# Nanobody design against a cytosolic fatty-acid binding protein domain

This site asks a binder to satisfy two kinds of chemistry side by side. A helical stretch and a nearby loop present methionine, leucine and aromatic side chains, while adjoining loops present an aspartate, an asparagine and backbone groups that need hydrogen-bond partners once they are shielded from water. The target is a gastropod protein containing a cytosolic fatty-acid binding protein domain, and the binder is a 113-residue nanobody.

Target sequence: MDEIKEKFCGKWKLDRSENFDEFLKEMGVNFLVRKMAGSSKPEQEIRVDDDTIVVSTKAGFWNKESRMKLNEEFEEDRDGVKMKCFGKYENGVIIIDNTPIDKPDFKPQKVTREIIDNELVMIMNVGDGYLICKRYFKRLP

Starting design: QVQLVESGGGLVQPGRSLRLSCAASGYDGKFYTSAWYRQAPGKQRELVASIFNKDIAVYADSVKGRFTISRDNGKNTVYLQMNSLKPEDTAVYYCNVGNSGYWGQGTQVTVSS

Structure prediction before any mutation:
Amino acid sequence: MDEIKEKFCGKWKLDRSENFDEFLKEMGVNFLVRKMAGSSKPEQEIRVDDDTIVVSTKAGFWNKESRMKLNEEFEEDRDGVKMKCFGKYENGVIIIDNTPIDKPDFKPQKVTREIIDNELVMIMNVGDGYLICKRYFKRLP
Amino acid sequence: QVQLVESGGGLVQPGRSLRLSCAASGYDGKFYTSAWYRQAPGKQRELVASIFNKDIAVYADSVKGRFTISRDNGKNTVYLQMNSLKPEDTAVYYCNVGNSGYWGQGTQVTVSS
Repeated sequence: MDEIKEKFCGKWKLDRSENFDEFLKEMGVNFLVRKMAGSSKPEQEIRVDDDTIVVSTKAGFWNKESRMKLNEEFEEDRDGVKMKCFGKYENGVIIIDNTPIDKPDFKPQKVTREIIDNELVMIMNVGDGYLICKRYFKRLP
Repeated sequence: QVQLVESGGGLVQPGRSLRLSCAASGYDGKFYTSAWYRQAPGKQRELVASIFNKDIAVYADSVKGRFTISRDNGKNTVYLQMNSLKPEDTAVYYCNVGNSGYWGQGTQVTVSS
């Protein structure tokens, strides 16, 4: 937890993305919502409450808070798709494995967060390499 | 199972209004996204309007200013108020909720002089 606090905690602003529209399309997001989301540069705040990692995302039209204890299974509901999630921290990387519970047509996802060259790099790996989306965040003062 | 039932279509003259309804059942959670699509004869299904969260609505350019999407917070019911209807709006209208991929049978809207 101390390393996560030191490296990841703080406020981050989206700088650029790779394959984000394709990622949203794969997640079933309709074109109008993708157009709105694609023009957005959300803020992401990461903090640690005791043994819990808290990630807050603010996009103006949408705000979400995710809470995670490492090495513990948890669930998330993503607009009618329930996901079984498991997070761990290995070699400077926060890793979250996500598996659809009731929707076998949706692919599993591995989401990683890592600090590279002073940027927070978030990678969404859908279907074990089928689609890789990257989002790059810069630290805010 | 999520089930979707569209209603409120009909035959109307240009310039008139219709209000479509979509009842979603079989879901025990909350959808963030709801949408209306339409499919005209010989064309692909196209997105008309979407409402995100409470009342953040986005529209296709062809209907902006004439159509209003809304949602009943009490239950998963989605509405499409269609004003100043044009013959080009003639289509079967379908609703969709969440990322579920479920479709109903649709409701026919015909605008003819």

Every structure and outcome here reflects a prediction model's view of the interface, and none is a laboratory measurement. Residues are numbered sequentially along each chain, without an antibody numbering scheme.

At the start, binder Leu47, Phe52, Ile56 and Val58 cover the nonpolar surface formed by target Phe31, Leu32, Met36, Phe61 and Trp62. Binder Tyr32, Thr33 and Asn99 gather around target Asp79, and binder Ser50 hydrogen-bonds to target Asn30. Each variant is built on the baseline, meaning the best design so far, and compared with it. All mutations are in the binder.

1. With N99F, predicted binding holds steady. In CDR3, Asn99 hydrogen-bonds to the backbone of target Met27. Phenylalanine gives up that bond and rests against target Met27, Val29, Arg78 and Asp79, keeping the main-chain bond to Asp79. Elsewhere, binder Phe52 reaches target Val33 and binder Tyr102 bonds to the backbone of target Gly80. The gains seem only to offset the loss, and the baseline stays.

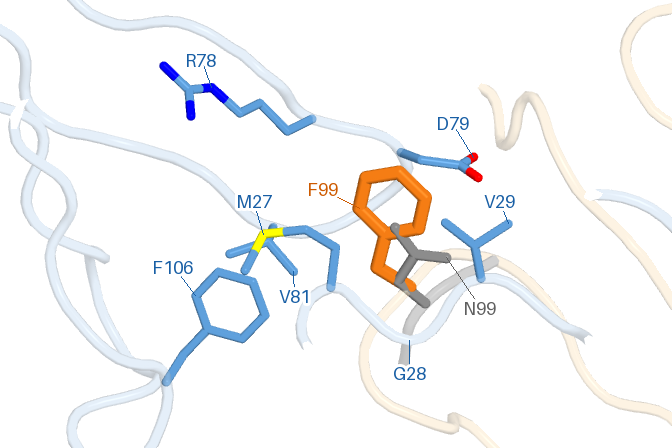
N99F beside target Met27, Val29, Arg78 and Asp79, with the old side chain in gray, the new one in orange and target residues in blue. Here and below, any dashes link polar atoms that lie close in one sampled model; a bond that most other predictions lack is treated as absent in the text.

2. Binding-wise, the F52Y variant is predicted to be essentially unchanged. Phe52 in CDR2 lies against target Met36, Phe61 and Trp62. Tyrosine keeps only the Trp62 contact but adds a hydrogen bond to it, which may compensate for the reduced nonpolar coverage. Phe52 is retained.

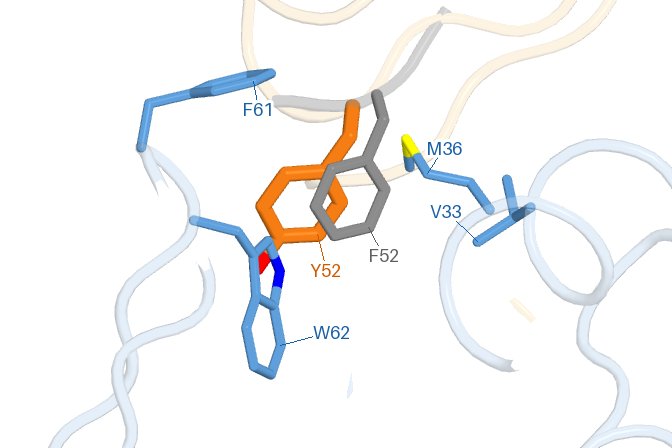
F52Y with target Val33, Met36, Phe61 and Trp62.

3. The N99D variant shows greatly reduced binding in the prediction. The model cannot place it reliably, so there are no new contacts to inspect. Aspartate lacks the amide donor that Asn99 offers the backbone of target Met27, and it would put a negative charge beside target Asp79. Either could explain the loss, and the mutation is dropped.

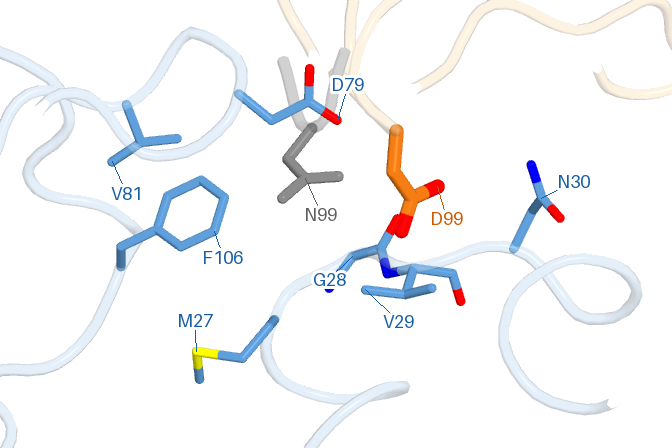
N99D near target Met27, Gly28 and Asp79, with the two binders superimposed.

4. Due to D28L, the modelled interaction is reinforced. Asp28 in CDR1 only grazes target Lys82, and leucine makes no lasting contact with the target. Binder Tyr27 also loses its contact with target Gly80, so the contacts do not explain the gain. D28L enters the baseline.

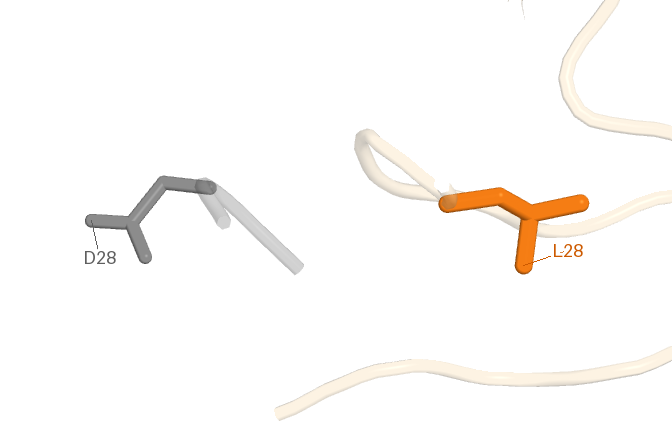
D28L with the two binders superimposed and no target residue close enough to draw.

5. With N99D, now on the D28L baseline, predicted binding weakens sharply. Here Asn99 sits against target Met27, Gly28 and Asp79 and keeps its earlier hydrogen bonds, whereas the aspartate variant again has no dependable placement. The repeat supports the inference that a carboxylate is unwelcome between backbone carbonyls and another acid. The baseline stays.

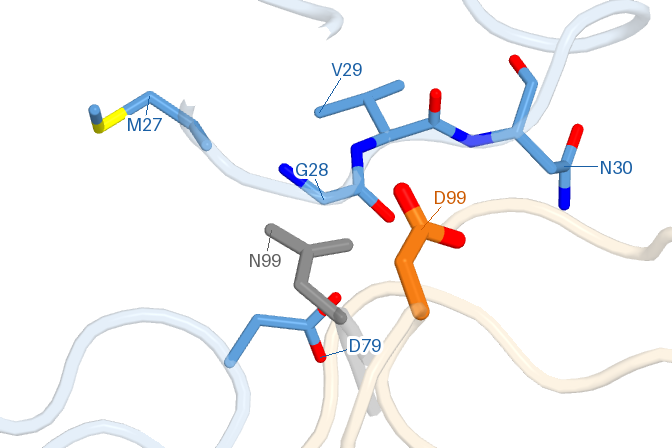
N99D beside target Met27, Gly28, Val29, Asn30 and Asp79, with the two binders superimposed.

6. Binding-wise, the A35V variant is predicted to be severely impaired. Ala35, at the end of CDR1, only brushes target Asn30, and with valine no convincing complex emerges. The branched side chain may crowd that asparagine or disturb the nanobody's own packing, but so light a contact cannot settle the cause. Alanine is kept.

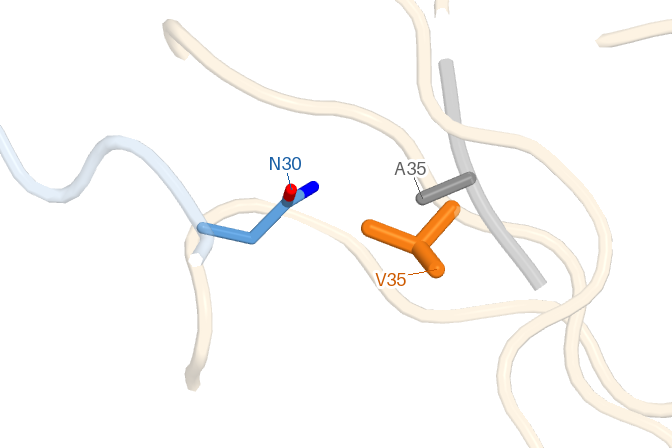
A35V next to target Asn30.

7. The Y32L/N53G variant shows much lower predicted binding. Tyr32 in CDR1 leans on target Asp79 and forms a backbone hydrogen bond with it, while Asn53 in CDR2 makes only glancing contact with target Trp62. The variant's position on the target is uncertain. Altered packing or a looser CDR2 could be responsible, and this pair cannot separate them. Neither mutation is kept.

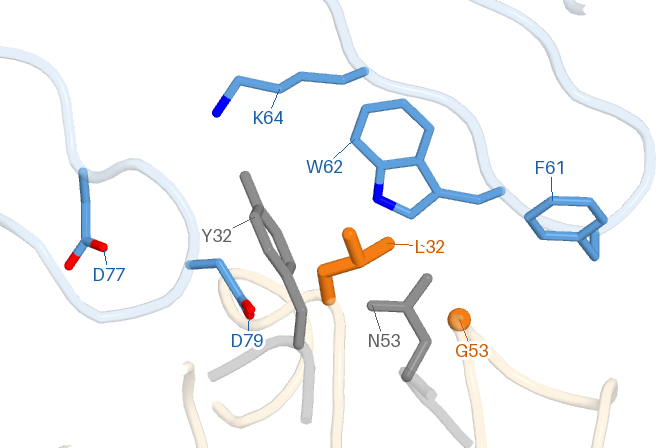
Y32L/N53G with target Phe61, Trp62, Lys64, Asp77 and Asp79.

8. Due to T33K, the computed interaction is badly undermined. Thr33 in CDR1 hydrogen-bonds to target Asp79 through both backbone and side chain. Lysine might seem a natural partner for that acid, yet the model finds no reliable binding mode. Its charged tip may overshoot the carboxylate and end up poorly solvated within the interface. The baseline stays.

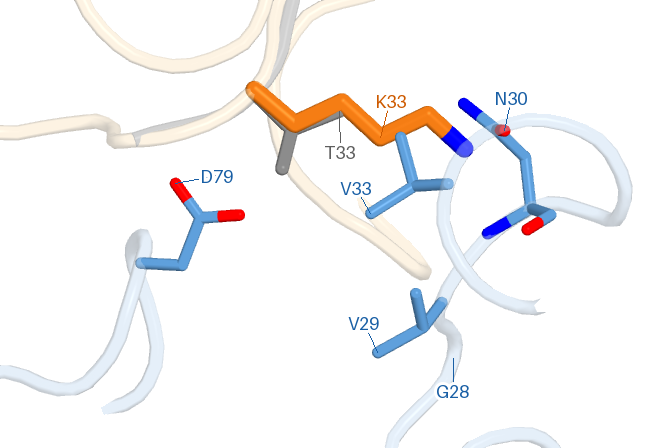
T33K near target Gly28, Val29, Asn30 and Asp79, with the two binders superimposed.

9. With Y32G, predicted binding falls steeply, and the model no longer settles on a complex. Glycine could in principle keep the backbone bond to target Asp79, but it removes the side chain that lies against that residue and makes CDR1 more flexible. The position probably needs some bulk to hold its backbone in place. The mutation is dropped.

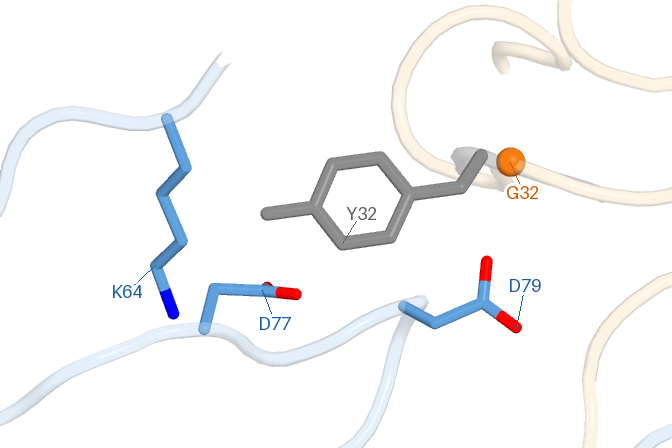
Y32G with target Lys64, Asp77 and Asp79.

10. Binding-wise, the S50F variant is heavily impaired in the model. Ser50 in CDR2 hydrogen-bonds to target Asn30, and the phenylalanine variant cannot be placed with confidence. The ring removes the hydroxyl and probably needs more room than this spot beside the target helix allows. Serine is retained.

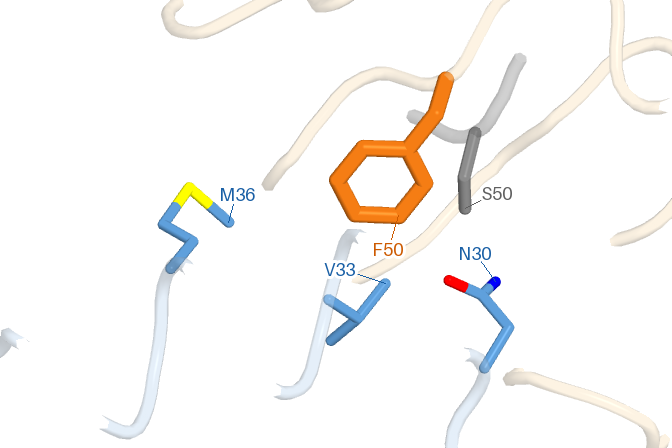
S50F facing target Asn30, Val33 and Met36.

11. The N53L/D55M variant shows a large drop in predicted binding and yields no trustworthy complex. The old contacts do little to explain this, since Asn53 scarcely reaches target Trp62 and Asp55 has no persistent target partner. Asparagine and aspartate often stabilize turns, so either replacement might distort CDR2. Both mutations are discarded.

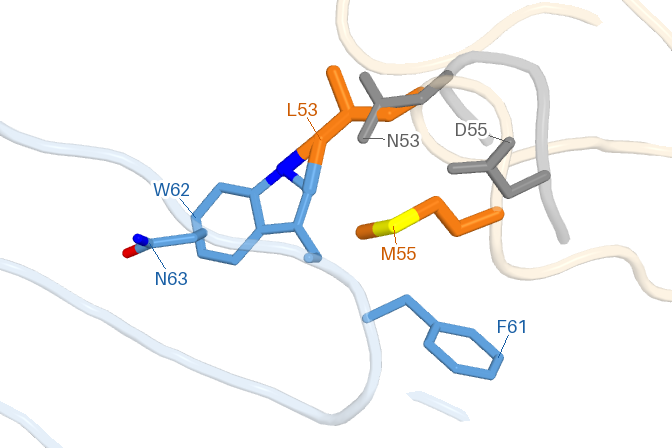
N53L/D55M with target Phe61, Trp62 and Asn63.

12. Due to T33Q/N99F, the predicted interaction is reinforced. Where Thr33 bonds to target Asp79, the longer, neutral Gln33 bonds to the backbone of target Gly28 and Asn30 and to the Asn30 side chain, and lies along Val29. Phe99 loses the asparagine's bond to target Met27 but covers Gly28, Val29 and Asp79, keeping a backbone bond to Asp79. N99F alone is neutral in the starting design, which points to glutamine or to cooperation between the two, but T33Q is never tested alone. Both enter the baseline.

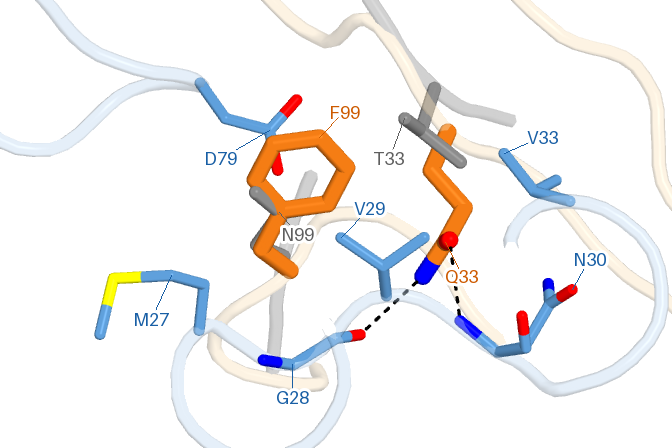
T33Q/N99F with target Met27, Gly28, Val29, Asn30 and Asp79.

13. With Y32L/S100A, predicted binding improves. Binder Leu32 preserves the tyrosine's contacts with target Asp79 and also reaches target Trp62, a suitable partner for an aliphatic side chain. In CDR3, Ser100 touches target Lys103 and Phe106, whereas Ala100 touches Gly80 and Lys103 and forms a main-chain bond with Asp79. Binder Phe31 loses contact with target Gly80. Both mutations are carried forward, and neither can take sole credit. The tolerance for leucine casts suspicion on N53G in variant 7, although the baselines differ.

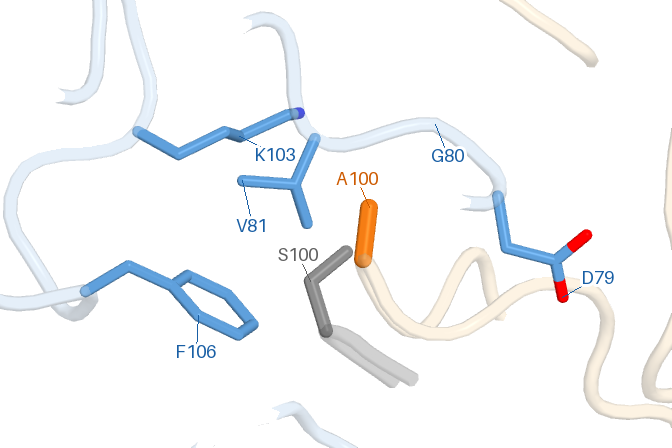
S100A with target Asp79, Gly80, Lys103 and Phe106.

14. Binding-wise, the D55G variant is predicted to be greatly impaired. Asp55 has no stable contact with the target, yet with glycine the model loses confidence in the complex, so interface contacts offer no explanation. Together with variant 11, this suggests that the aspartate supports the shape of CDR2 or contributes a useful charge. Asp55 stays.

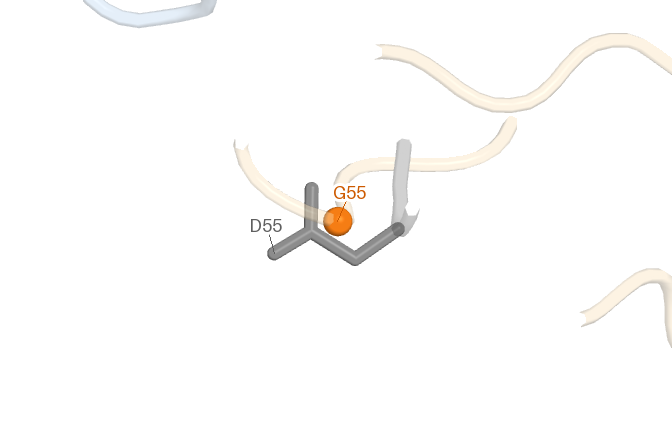
D55G, with no target residue near enough to draw.

15. The F99V variant shows reduced predicted binding. Valine keeps the backbone bonds to target Asp79 and the contact with Gly28, but trades Val29 for Phe106. Neighboring binder Ala100 loses its main-chain bond to target Asp79 and its contact with Gly80, which binder Phe31 touches again. The smaller, branched side chain may seat CDR3 less well between the two target loops. Phe99 is retained.

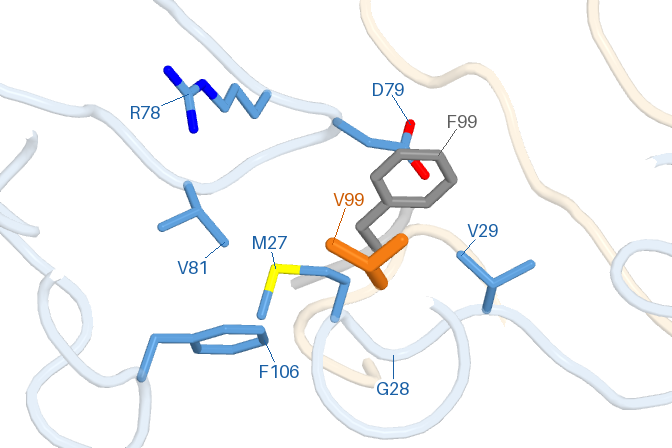
F99V with target Gly28, Val29, Asp79 and Phe106.

16. Due to I56V, the modelled interaction is strengthened. In CDR2, both isoleucine and valine rest on target Met36 and Phe61. The shorter side chain may fit more comfortably, but the unchanged partners leave the gain unexplained. I56V enters the baseline.

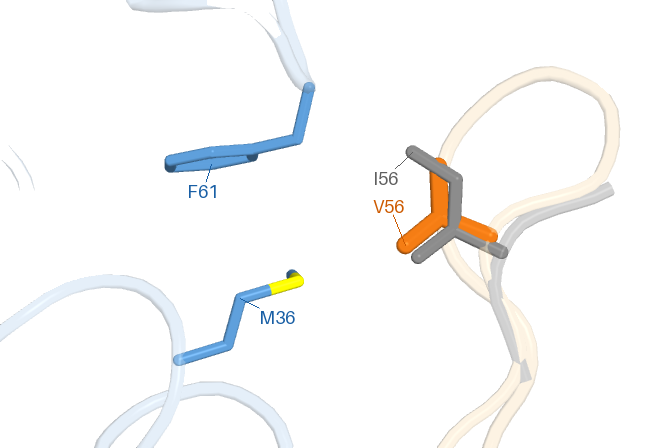
I56V against target Met36 and Phe61.

The best design overall carries D28L/Y32L/T33Q/I56V/N99F/S100A. It is predicted to bind far better than the starting design, and its interface is modelled with confidence.

Final design: QVQLVESGGGLVQPGRSLRLSCAASGYLGKFLQSAWYRQAPGKQRELVASIFNKDVAVYADSVKGRFTISRDNGKNTVYLQMNSLKPEDTAVYYCNVGFAGYWGQGTQVTVSS

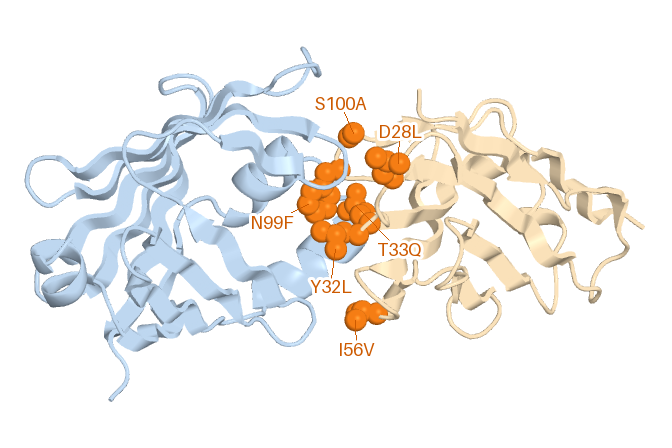
The whole final complex, with the target in pale blue, the binder in pale orange and the side chains that differ from the start as orange spheres.

On the polar side of this site, the predictions favor holding target Asp79 through backbone hydrogen bonds, supplied in the final design by binder Leu32, Gln33, Phe99 and Ala100. The preferred side chains come as pairs. A neutral glutamine at 33, bonding to target Gly28 and Asn30, goes with an aromatic ring at 99 over target Gly28 and Val29. Leucine at 32, reaching target Trp62, goes with a small alanine at 100. Around them, binder Tyr27 bonds to target Asp77 and Gly80, binder Asn53 to the backbone of target Phe61, and binder Tyr102 to target Lys103.

On the nonpolar side, the predictions favor hydrophobic cover: binder Leu47 and Val58 on target Leu32, an aromatic residue at 52 against target Trp62, and valine at 56 on target Met36 and Phe61. They also favor keeping binder Ala35 and Ser50 small beside target Asn30. The binder changes to avoid are an acid at 99, shrinking Phe99 to valine, lysine at 33 and glycine at 32. Residues without direct contacts matter too: the model prefers leucine to aspartate at binder position 28, and every variant that replaces binder Asp55 is predicted to bind far worse.